# Fitting a helical minibinder to NAD(P)H-quinone oxidoreductase subunit O

A tryptophan, the only one in the target sequence, marks the binding site on NAD(P)H-quinone oxidoreductase subunit O from Acaryochloris marina. It lies on a strand near a tyrosine and a lysine, and a short helix and neighboring loops complete the surface.

Target sequence: MAVKKGSLVRIVPEKFENSVEAKASDRRLPPYVFEGTGEVLEIKGDYAQIQFRVPVPTVWLRVDQLEAA

Starting minibinder, 81 residues: SRPIEPLELEVLIRNRLAWAGFEEPSAEIEKHIEQLLDAQDSREEMARIMAQIKEDLSSPELQPAYEAFRAVYKLWLEYNQ

The predicted pose of the binder on its target:
Amino acid sequence: MAVKKGSLVRIVPEKFENSVEAKASDRRLPPYVFEGTGEVLEIKGDYAQIQFRVPVPTVWLRVDQLEAA
Amino acid sequence: SRPIEPLELEVLIRNRLAWAGFEEPSAEIEKHIEQLLDAQDSREEMARIMAQIKEDLSSPELQPAYEAFRAVYKLWLEYNQ
Repeated sequence: MAVKKGSLVRIVPEKFENSVEAKASDRRLPPYVFEGTGEVLEIKGDYAQIQFRVPVPTVWLRVDQLEAA
Repeated sequence: SRPIEPLELEVLIRNRLAWAGFEEPSAEIEKHIEQLLDAQDSREEMARIMAQIKEDLSSPELQPAYEAFRAVYKLWLEYNQ
């Protein structure tokens, strides 16, 4: 399933855990980010900018850490 | 572990800045991001740019932005050993 601008996605926990993106977050990503869906606002290289459905800042995550919801 | 790549460095900085309240960075902070991305080939230049960022973002209201840069810089040092 292709992830592109406008896609609804969720984080794939086993691909996010132990990633550099996870280490860089320093445990600042709330649990509900991992349990909900978000919308892809932009794609840049291997990264997608995700807007979750709660009032939190957007986050850039690797496309391979995401799956279509 | 592999070295952090340029786009990866940018993404990590922007994520930390957003969480620190700087989702829409000022022109000055955007310039700092660009300077670090351009300096990645040289540990000396990375350190020089970080010292400049520390001085430029020394005010209390900008300190959380500096800490965002510093946190990612420390991770960059770890991966690019």

All structures here, and all verdicts on whether a mutation strengthens, weakens or maintains binding, come from computation rather than measurement.

In the starting model, the binder's first helix supplies most of the interface. Its Leu7, Glu10, Val11 and Asn15 face the target's strand residues Lys44, Tyr47, Val59 and Trp60. Its Leu12 and Arg16 meet the target's short helix, which spans Val20 to Ala24, as do Leu75 and Tyr79 from the binder's fourth helix. Each mutant is made from, and compared with, the baseline, meaning the best design so far.

## Along the binder's first helix

The pair p.Leu7Glu and p.Arg16Phe is predicted to be severely damaging. In the baseline, Leu7 rests against target Lys44 and Tyr47, and Arg16 hydrogen-bonds to the backbone of target Ala24. Glutamate puts charge into a packing position and a phenylalanine side chain cannot donate that bond, but the mutant has no reliable bound model in which to check either explanation.

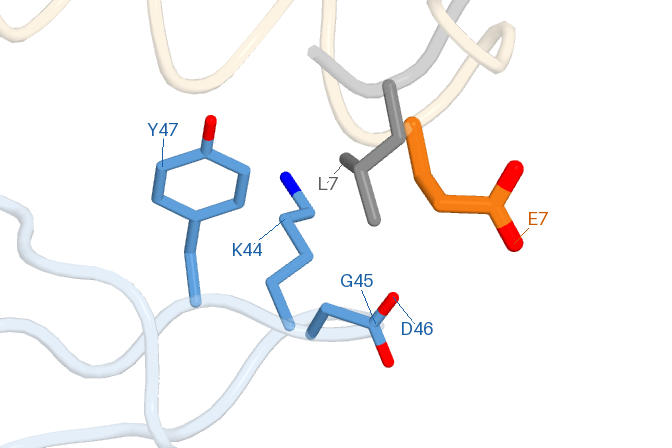
The p.Leu7Glu site, with the old side chain in gray, the new one in orange, and target Lys44, Gly45, Asp46 and Tyr47 in blue. Dashes in these pictures mark polar contacts in a single prediction; the text follows the consensus of the predictions, so the two can differ.

Combining p.Glu8Ala with p.Trp19Gln is predicted to improve binding. Ala8 keeps the contact with target Tyr47, gives up target Val20, and removes a negative charge that sat near target Glu21. Gln19 trades tryptophan's packing against target Leu29 and Pro57 for a hydrogen bond to the backbone of target Asp26, while binder Arg16 gains one to the backbone of target Ser25. Less repulsion and better polar pairing could each contribute. Both mutations enter the baseline.

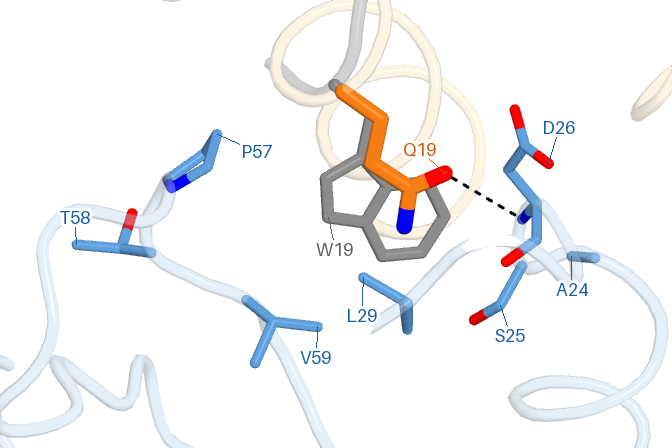
The p.Trp19Gln site with target Ser25, Asp26, Leu29 and Pro57.

On its own, p.Ala8Phe is computed to be strongly unfavorable. The ring reaches target Arg62 as well as Tyr47, yet binder Ile4 leaves target Val20, and binder Arg16 loses its bond to target Ser25 and its packing against Asp26. Bulk here probably shifts the helix, so that a local gain costs contacts on either side.

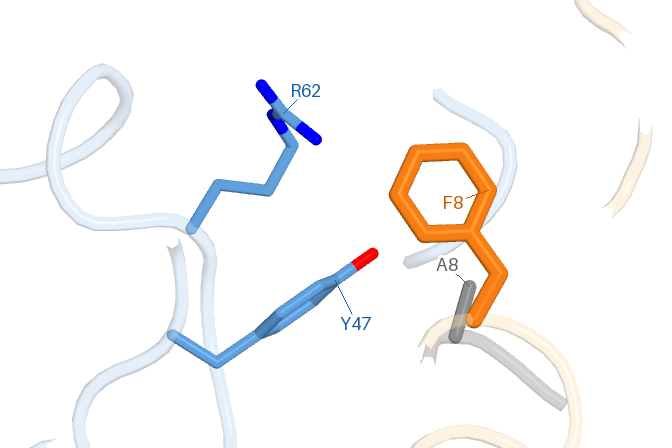
The p.Ala8Phe site with target Tyr47 and Arg62.

A mutant carrying p.Val11Ile, p.Gln19Arg and p.Leu75Gln underperforms badly in silico. It cannot be placed on the target with confidence. Baseline Val11 touches target Tyr47 and Trp60, Gln19 bonds to target Asp26, and Leu75 covers target Lys23 and Ala24. Making that leucine polar could be costly, as could bringing an arginine near target Arg28, but their effects cannot be separated.

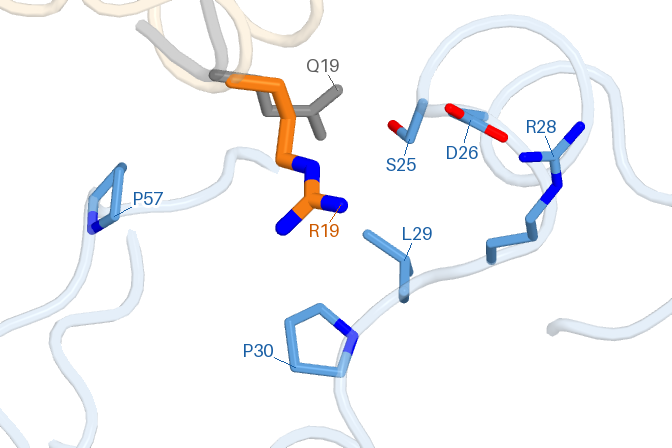
The p.Gln19Arg site with target Asp26, Arg28, Leu29 and Pro57.

Together, p.Ile4Met and p.Arg16Gln are predicted to impair binding. Met4, in the loop before the first helix, only grazes target Val20, where isoleucine packed. Gln16 retains the backbone bond to target Ala24 but lacks arginine's contacts with Ser25 and Asp26, perhaps because it is shorter. Binder Gln19 and Tyr79 also lose hydrogen bonds, and a new salt bridge from binder Glu5 to target Arg62 apparently does not compensate.

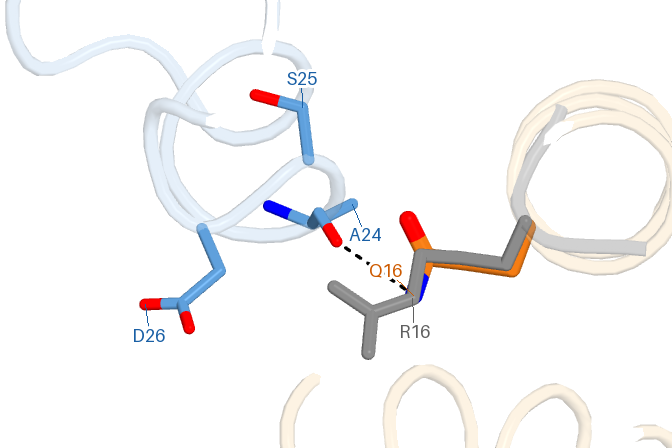
The p.Arg16Gln site with target Ala24, Ser25 and Asp26.

## The target's loops and strand face

The combination of p.Gln19Trp and p.Glu45Lys is predicted to be tolerated, with no clear gain, so the baseline stands. Trp19 replaces the backbone bond to target Asp26 with packing against target Arg28, Leu29, Val56 and Pro57. Binder position 45, in the third helix, has no lasting target contact. The salt bridge from binder Glu10 to target Lys44 disappears, along with some contacts of binder Arg16. That tryptophan returns at little cost hints that p.Glu8Ala drove the earlier gain, although the accompanying lysine leaves this uncertain.

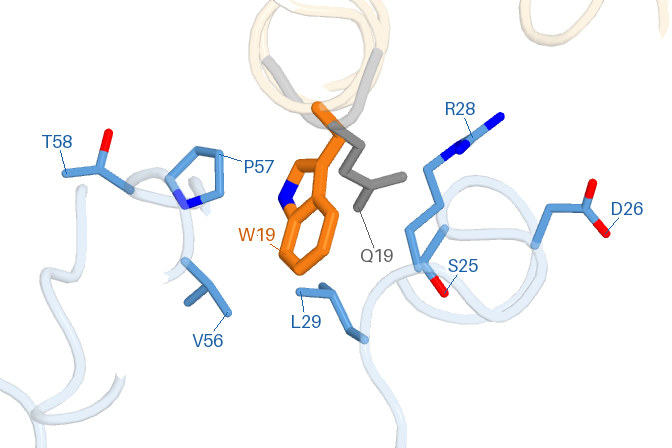
The p.Gln19Trp site with target Asp26, Arg28, Leu29, Val56 and Pro57.

Introducing p.Ile4Val, p.Leu7Tyr and p.Val11Met is computed to be unfavorable. The shorter Val4 no longer holds target Val20. Tyr7 keeps target Tyr47 but exchanges Lys44 for Gly45, while Met11 adds target Lys44 to its aromatic partners. Binder Glu10 loses its salt bridge, possibly because the larger side chains disturb that lysine.

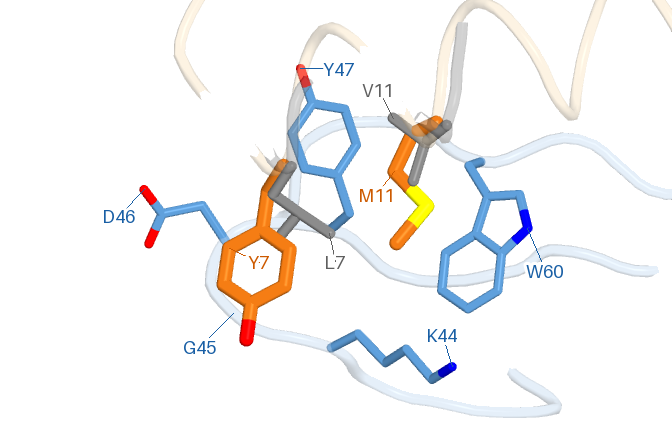
The p.Leu7Tyr and p.Val11Met sites with target Lys44, Gly45, Tyr47 and Trp60.

With p.Gln19Asn and p.Glu23Ile, the design underperforms in silico. Asparagine, a methylene shorter than glutamine, touches target Asp26 without bonding to its backbone. The binder's loop residue Glu23 only brushes target Pro57 in this baseline, and isoleucine makes no persistent contact. Packing is also lost between binder Arg16 and target Asp26, and between binder Tyr79 and target Val20.

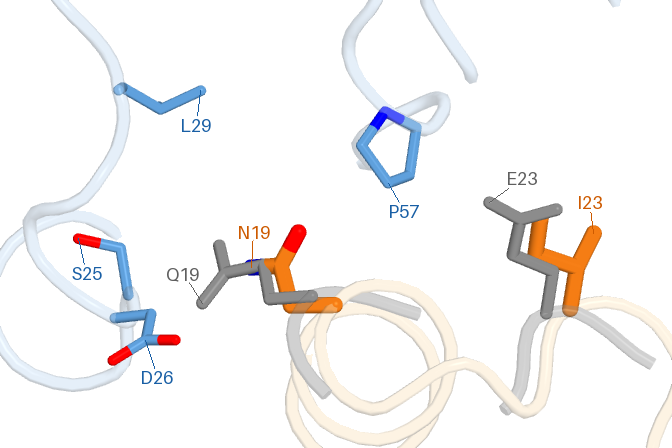
The p.Gln19Asn and p.Glu23Ile sites with target Ser25, Asp26, Leu29 and Pro57.

The set p.Leu7Thr, p.Val11Tyr and p.Gln19Tyr is computed to be roughly neutral and is not carried forward. Thr7 gives up most of leucine's packing, and binder Glu10 loses its salt bridge. Tyr11 still lies against target Tyr47 and Trp60, Tyr19 swaps a hydrogen bond for packing across target Asp26, Arg28 and Leu29, and binder Glu5 pairs with target Arg62. Gains and losses may cancel.

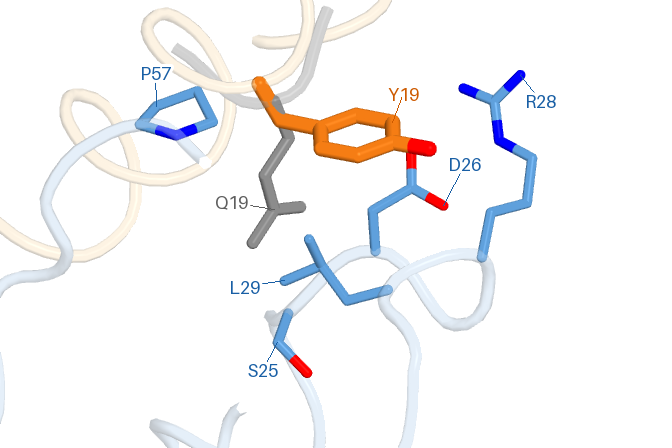
The p.Gln19Tyr site with target Asp26, Arg28 and Leu29.

## The center of the interface and the target's short helix

Making p.Ile4Val, p.Arg16Tyr and p.Glu23Tyr at once is predicted to impair binding greatly. No dependable complex emerges. Of the residues replaced, Ile4 packs against target Val20, Glu23 skims target Pro57, and Arg16 bonds to the backbone of target Ala24 and Ser25. A rigid tyrosine may be a poor substitute for that flexible donor, though this mutant does not isolate it.

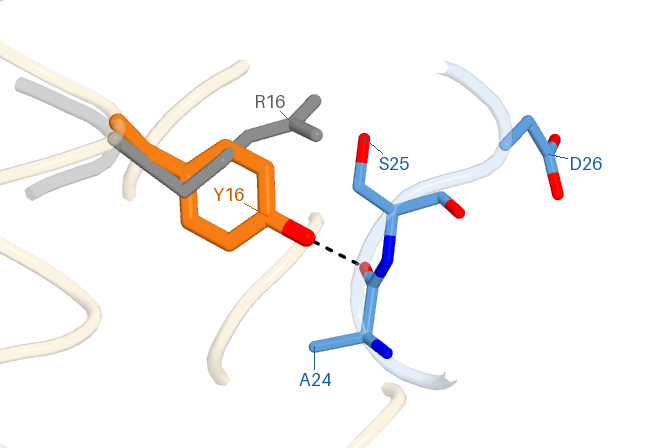
The p.Arg16Tyr site with target Ala24, Ser25 and Asp26.

The trio p.Val11Ile, p.Leu12Ile and p.Asn15Tyr is computed to be highly unfavorable. Its placement is uncertain, so only the old contacts offer clues. Next to Val11, binder Leu12 sits against target Val20, Glu21 and Ala24. Binder Asn15 packs against target Val59 and Trp60 and bonds to the Trp60 backbone. Tyrosine is unlikely to reproduce that close polar fit, and isoleucine branches nearer the backbone than leucine does.

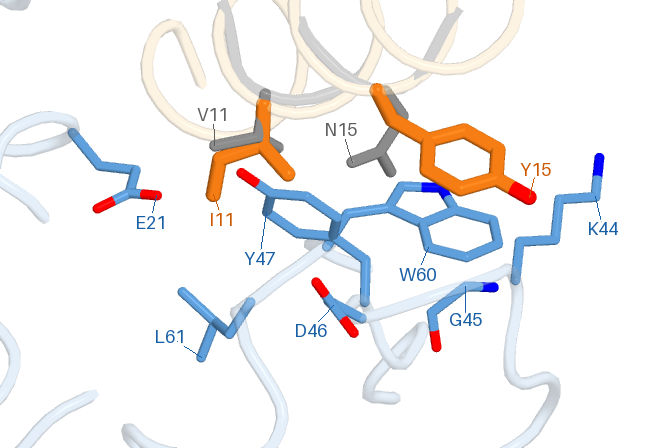
The p.Asn15Tyr and p.Val11Ile sites, with the old binder laid onto the new pose, near target Lys44, Tyr47 and Trp60.

A mutant with p.Ile4Phe, p.Leu12His and p.Asn15Phe underperforms by a wide margin in silico. It too lacks a trustworthy bound arrangement. Ile4 and Leu12 normally share target Val20, and rings alter the shape of that contact, with histidine adding polarity. Phe15 has no side-chain group to bond with the backbone of target Trp60. Any of these might contribute.

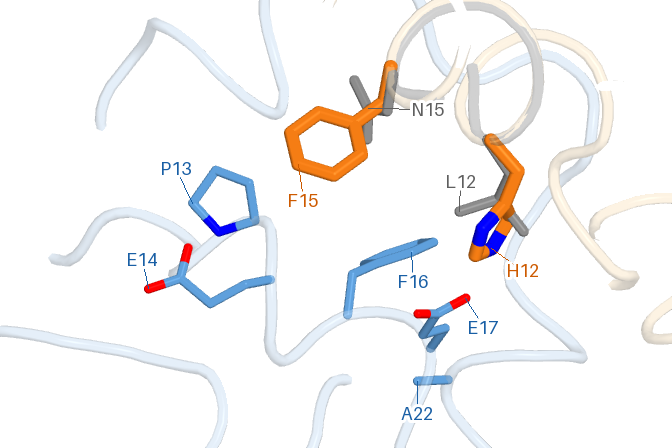
The p.Leu12His and p.Asn15Phe sites, with the old binder laid onto the new pose, near target Pro13, Glu14, Phe16, Glu17 and Ala22.

Pairing p.Gln19His with p.Leu75Ile is predicted to be damaging. His19 touches target Asp26 and Leu29 but loses the backbone bond, while Ile75 keeps target Lys23 and Ala24. Binder Ile4, Arg16 and Tyr79 lose interactions with target Val20, Asp26 and Lys23, respectively, which suggests a loosening spread across the interface.

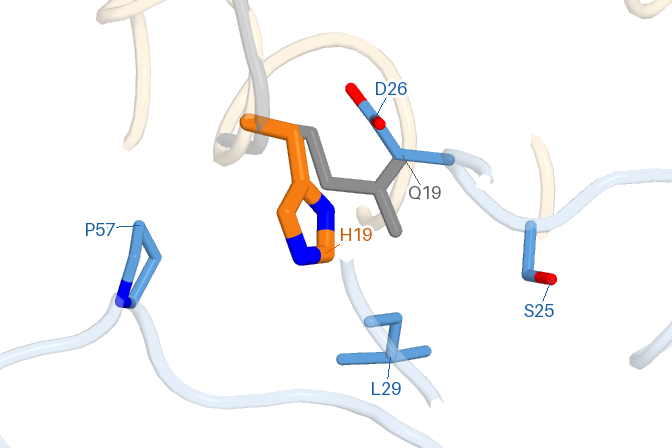
The p.Gln19His site with target Ser25, Asp26, Leu29 and Pro57.

The single mutation p.Arg16Leu is computed to be unfavorable. Leucine touches target Ala24, but its side chain cannot make arginine's hydrogen bonds. Binder Ala18 gains target Pro57, and binder Gln19 bonds to the backbone of target Arg27 and Arg28. Meanwhile binder Ile4 releases target Val20, and binder Leu7 and Glu10 release target Lys44. Arginine therefore appears to help seat the whole helix.

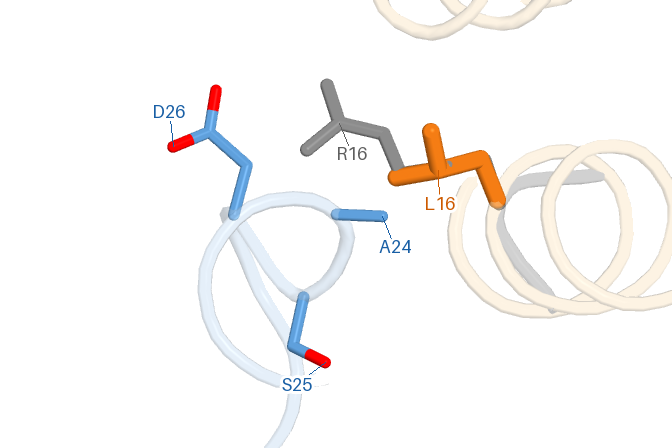
The p.Arg16Leu site with target Ala24, Ser25 and Asp26.

## The binder's outer surface and hydrophobic face

The combination p.Arg2His, p.His32Tyr and p.Lys54Arg is predicted to be advantageous, and all three join the baseline. These positions lie in the binder's opening loop, second helix and third helix, and none has a stable target contact before or after. Binder Gln19 gains packing against target Leu29, but the contacts do not explain how these mutations help.

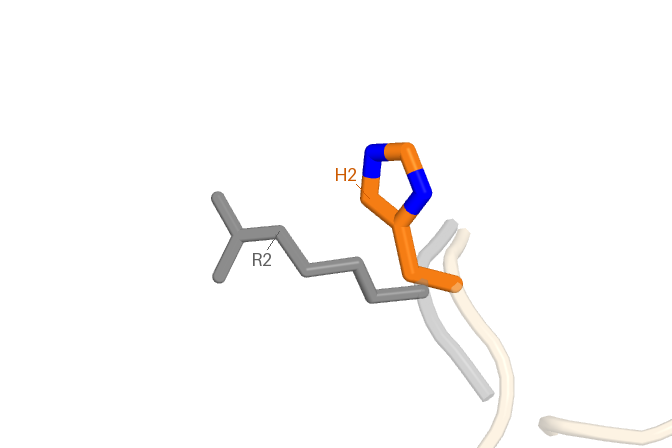
The p.Arg2His site, with no target residue close enough to be drawn.

By itself, p.Val11Leu is predicted to improve binding and becomes part of the baseline. Both side chains pack against target Tyr47 and Trp60, so the partners are unchanged. Leucine reaches farther and generally suits a helix better than valine, so a snugger fit against the rings or a steadier helix could account for the gain.

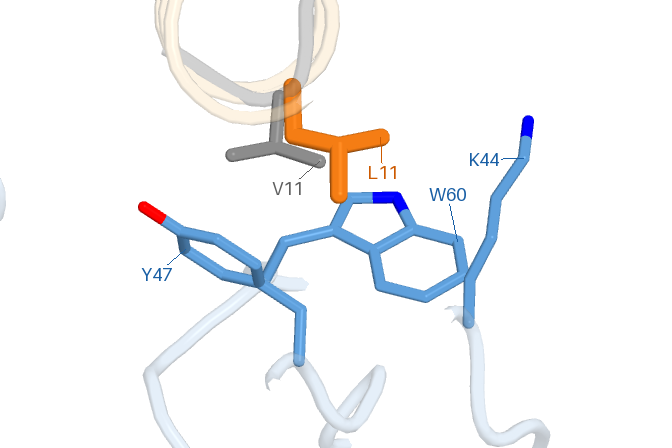
The p.Val11Leu site with target Lys44, Tyr47 and Trp60.

Taken together, p.Ala8Ile, p.Leu12Val and p.Tyr79Phe are predicted to be very damaging. The model settles on no convincing complex. The mutations add bulk beside target Tyr47, shorten the side chain that covers target Val20, Glu21 and Ala24, and remove the hydroxyl that presumably bonds to target Lys23. Each is a plausible liability.

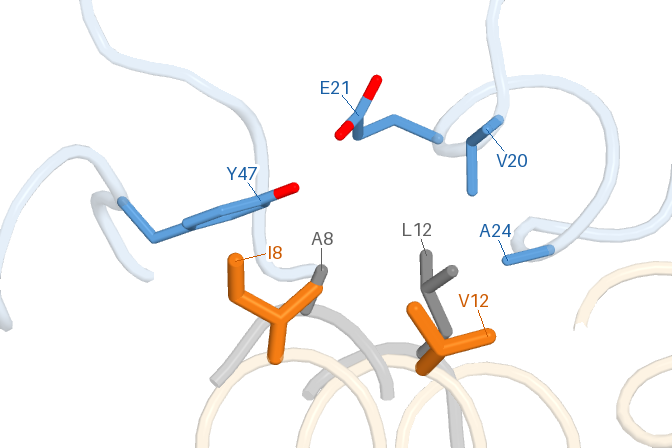
The p.Leu12Val and p.Ala8Ile sites with target Val20, Glu21, Ala24 and Tyr47.

The mutation p.Pro60Glu is computed to be about neutral and is not kept. Neither residue at this binder loop position steadily engages the target. Binder Arg16 gains contacts with target Ala24 and Ser25 while binder Glu23 loses its packing against target Pro57, with no clear net effect.

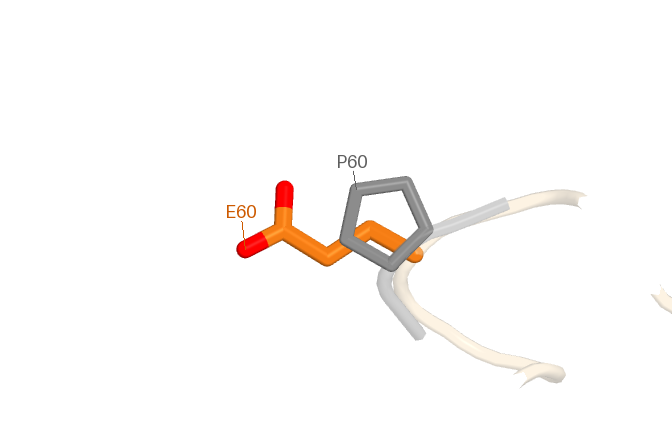
The p.Pro60Glu site, with no target residue near enough to show.

The mutant bearing p.Leu12Trp and p.Ala18Ile underperforms sharply in silico. Trp12 keeps target Val20 and Ala24 but loses Glu21, and Ile18, like alanine, makes only glancing contact around target Pro57. Binder Ile4, Ala8 and Asn15 part from target Val20, Tyr47 and Val59, respectively, and binder Arg14 approaches the like-charged target Lys44. New contacts from binder Asn15 to target Ser25 and binder Arg16 to target Lys23 suggest a helix displaced by the added bulk.

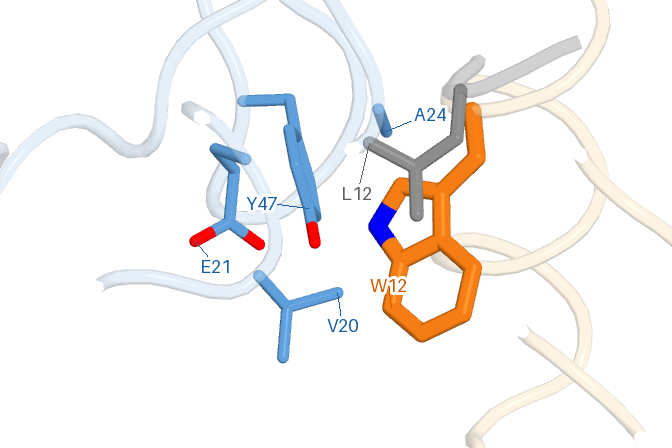
The p.Leu12Trp site with target Val20, Glu21, Ala24 and Tyr47.

## The whole interface

The best design carries p.Arg2His, p.Glu8Ala, p.Val11Leu, p.Trp19Gln, p.His32Tyr and p.Lys54Arg. It far outperforms the start in silico, and its interface is confidently predicted.

Final sequence: SHPIEPLALELLIRNRLAQAGFEEPSAEIEKYIEQLLDAQDSREEMARIMAQIREDLSSPELQPAYEAFRAVYKLWLEYNQ

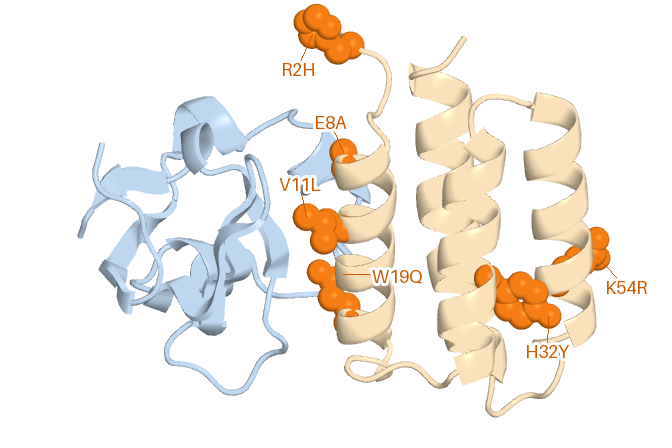
The whole final complex, with the target in pale blue, the binder in pale orange, and side chains that differ from the start as orange spheres.

The predictions favor a helix with medium-sized aliphatic side chains along its contact face. Binder Leu7 lies against target Lys44 and Tyr47, Leu11 against target Tyr47 and Trp60, and Leu12 against the target's short helix, supported by binder Ile4, Leu75 and Tyr79. Binder position 8 does best small and uncharged. Of these preferences, leucine over valine at 11 and alanine over phenylalanine at 8 rest on single mutations.

Around this face, the models favor polar groups that reach the target's backbone: binder Asn15 to Trp60, Arg16 to Ala24, Gln19 to Asp26 and Glu23 to Thr58. Binder Glu10 adds a salt bridge to target Lys44. Position 19 appears flexible, since mutants with tryptophan or tyrosine there match their baseline.

The predictions argue against bulk at binder position 8 and against replacing Arg16. They also favor keeping Leu12 and Asn15, because every mutant altering either fares far worse, although always alongside other mutations.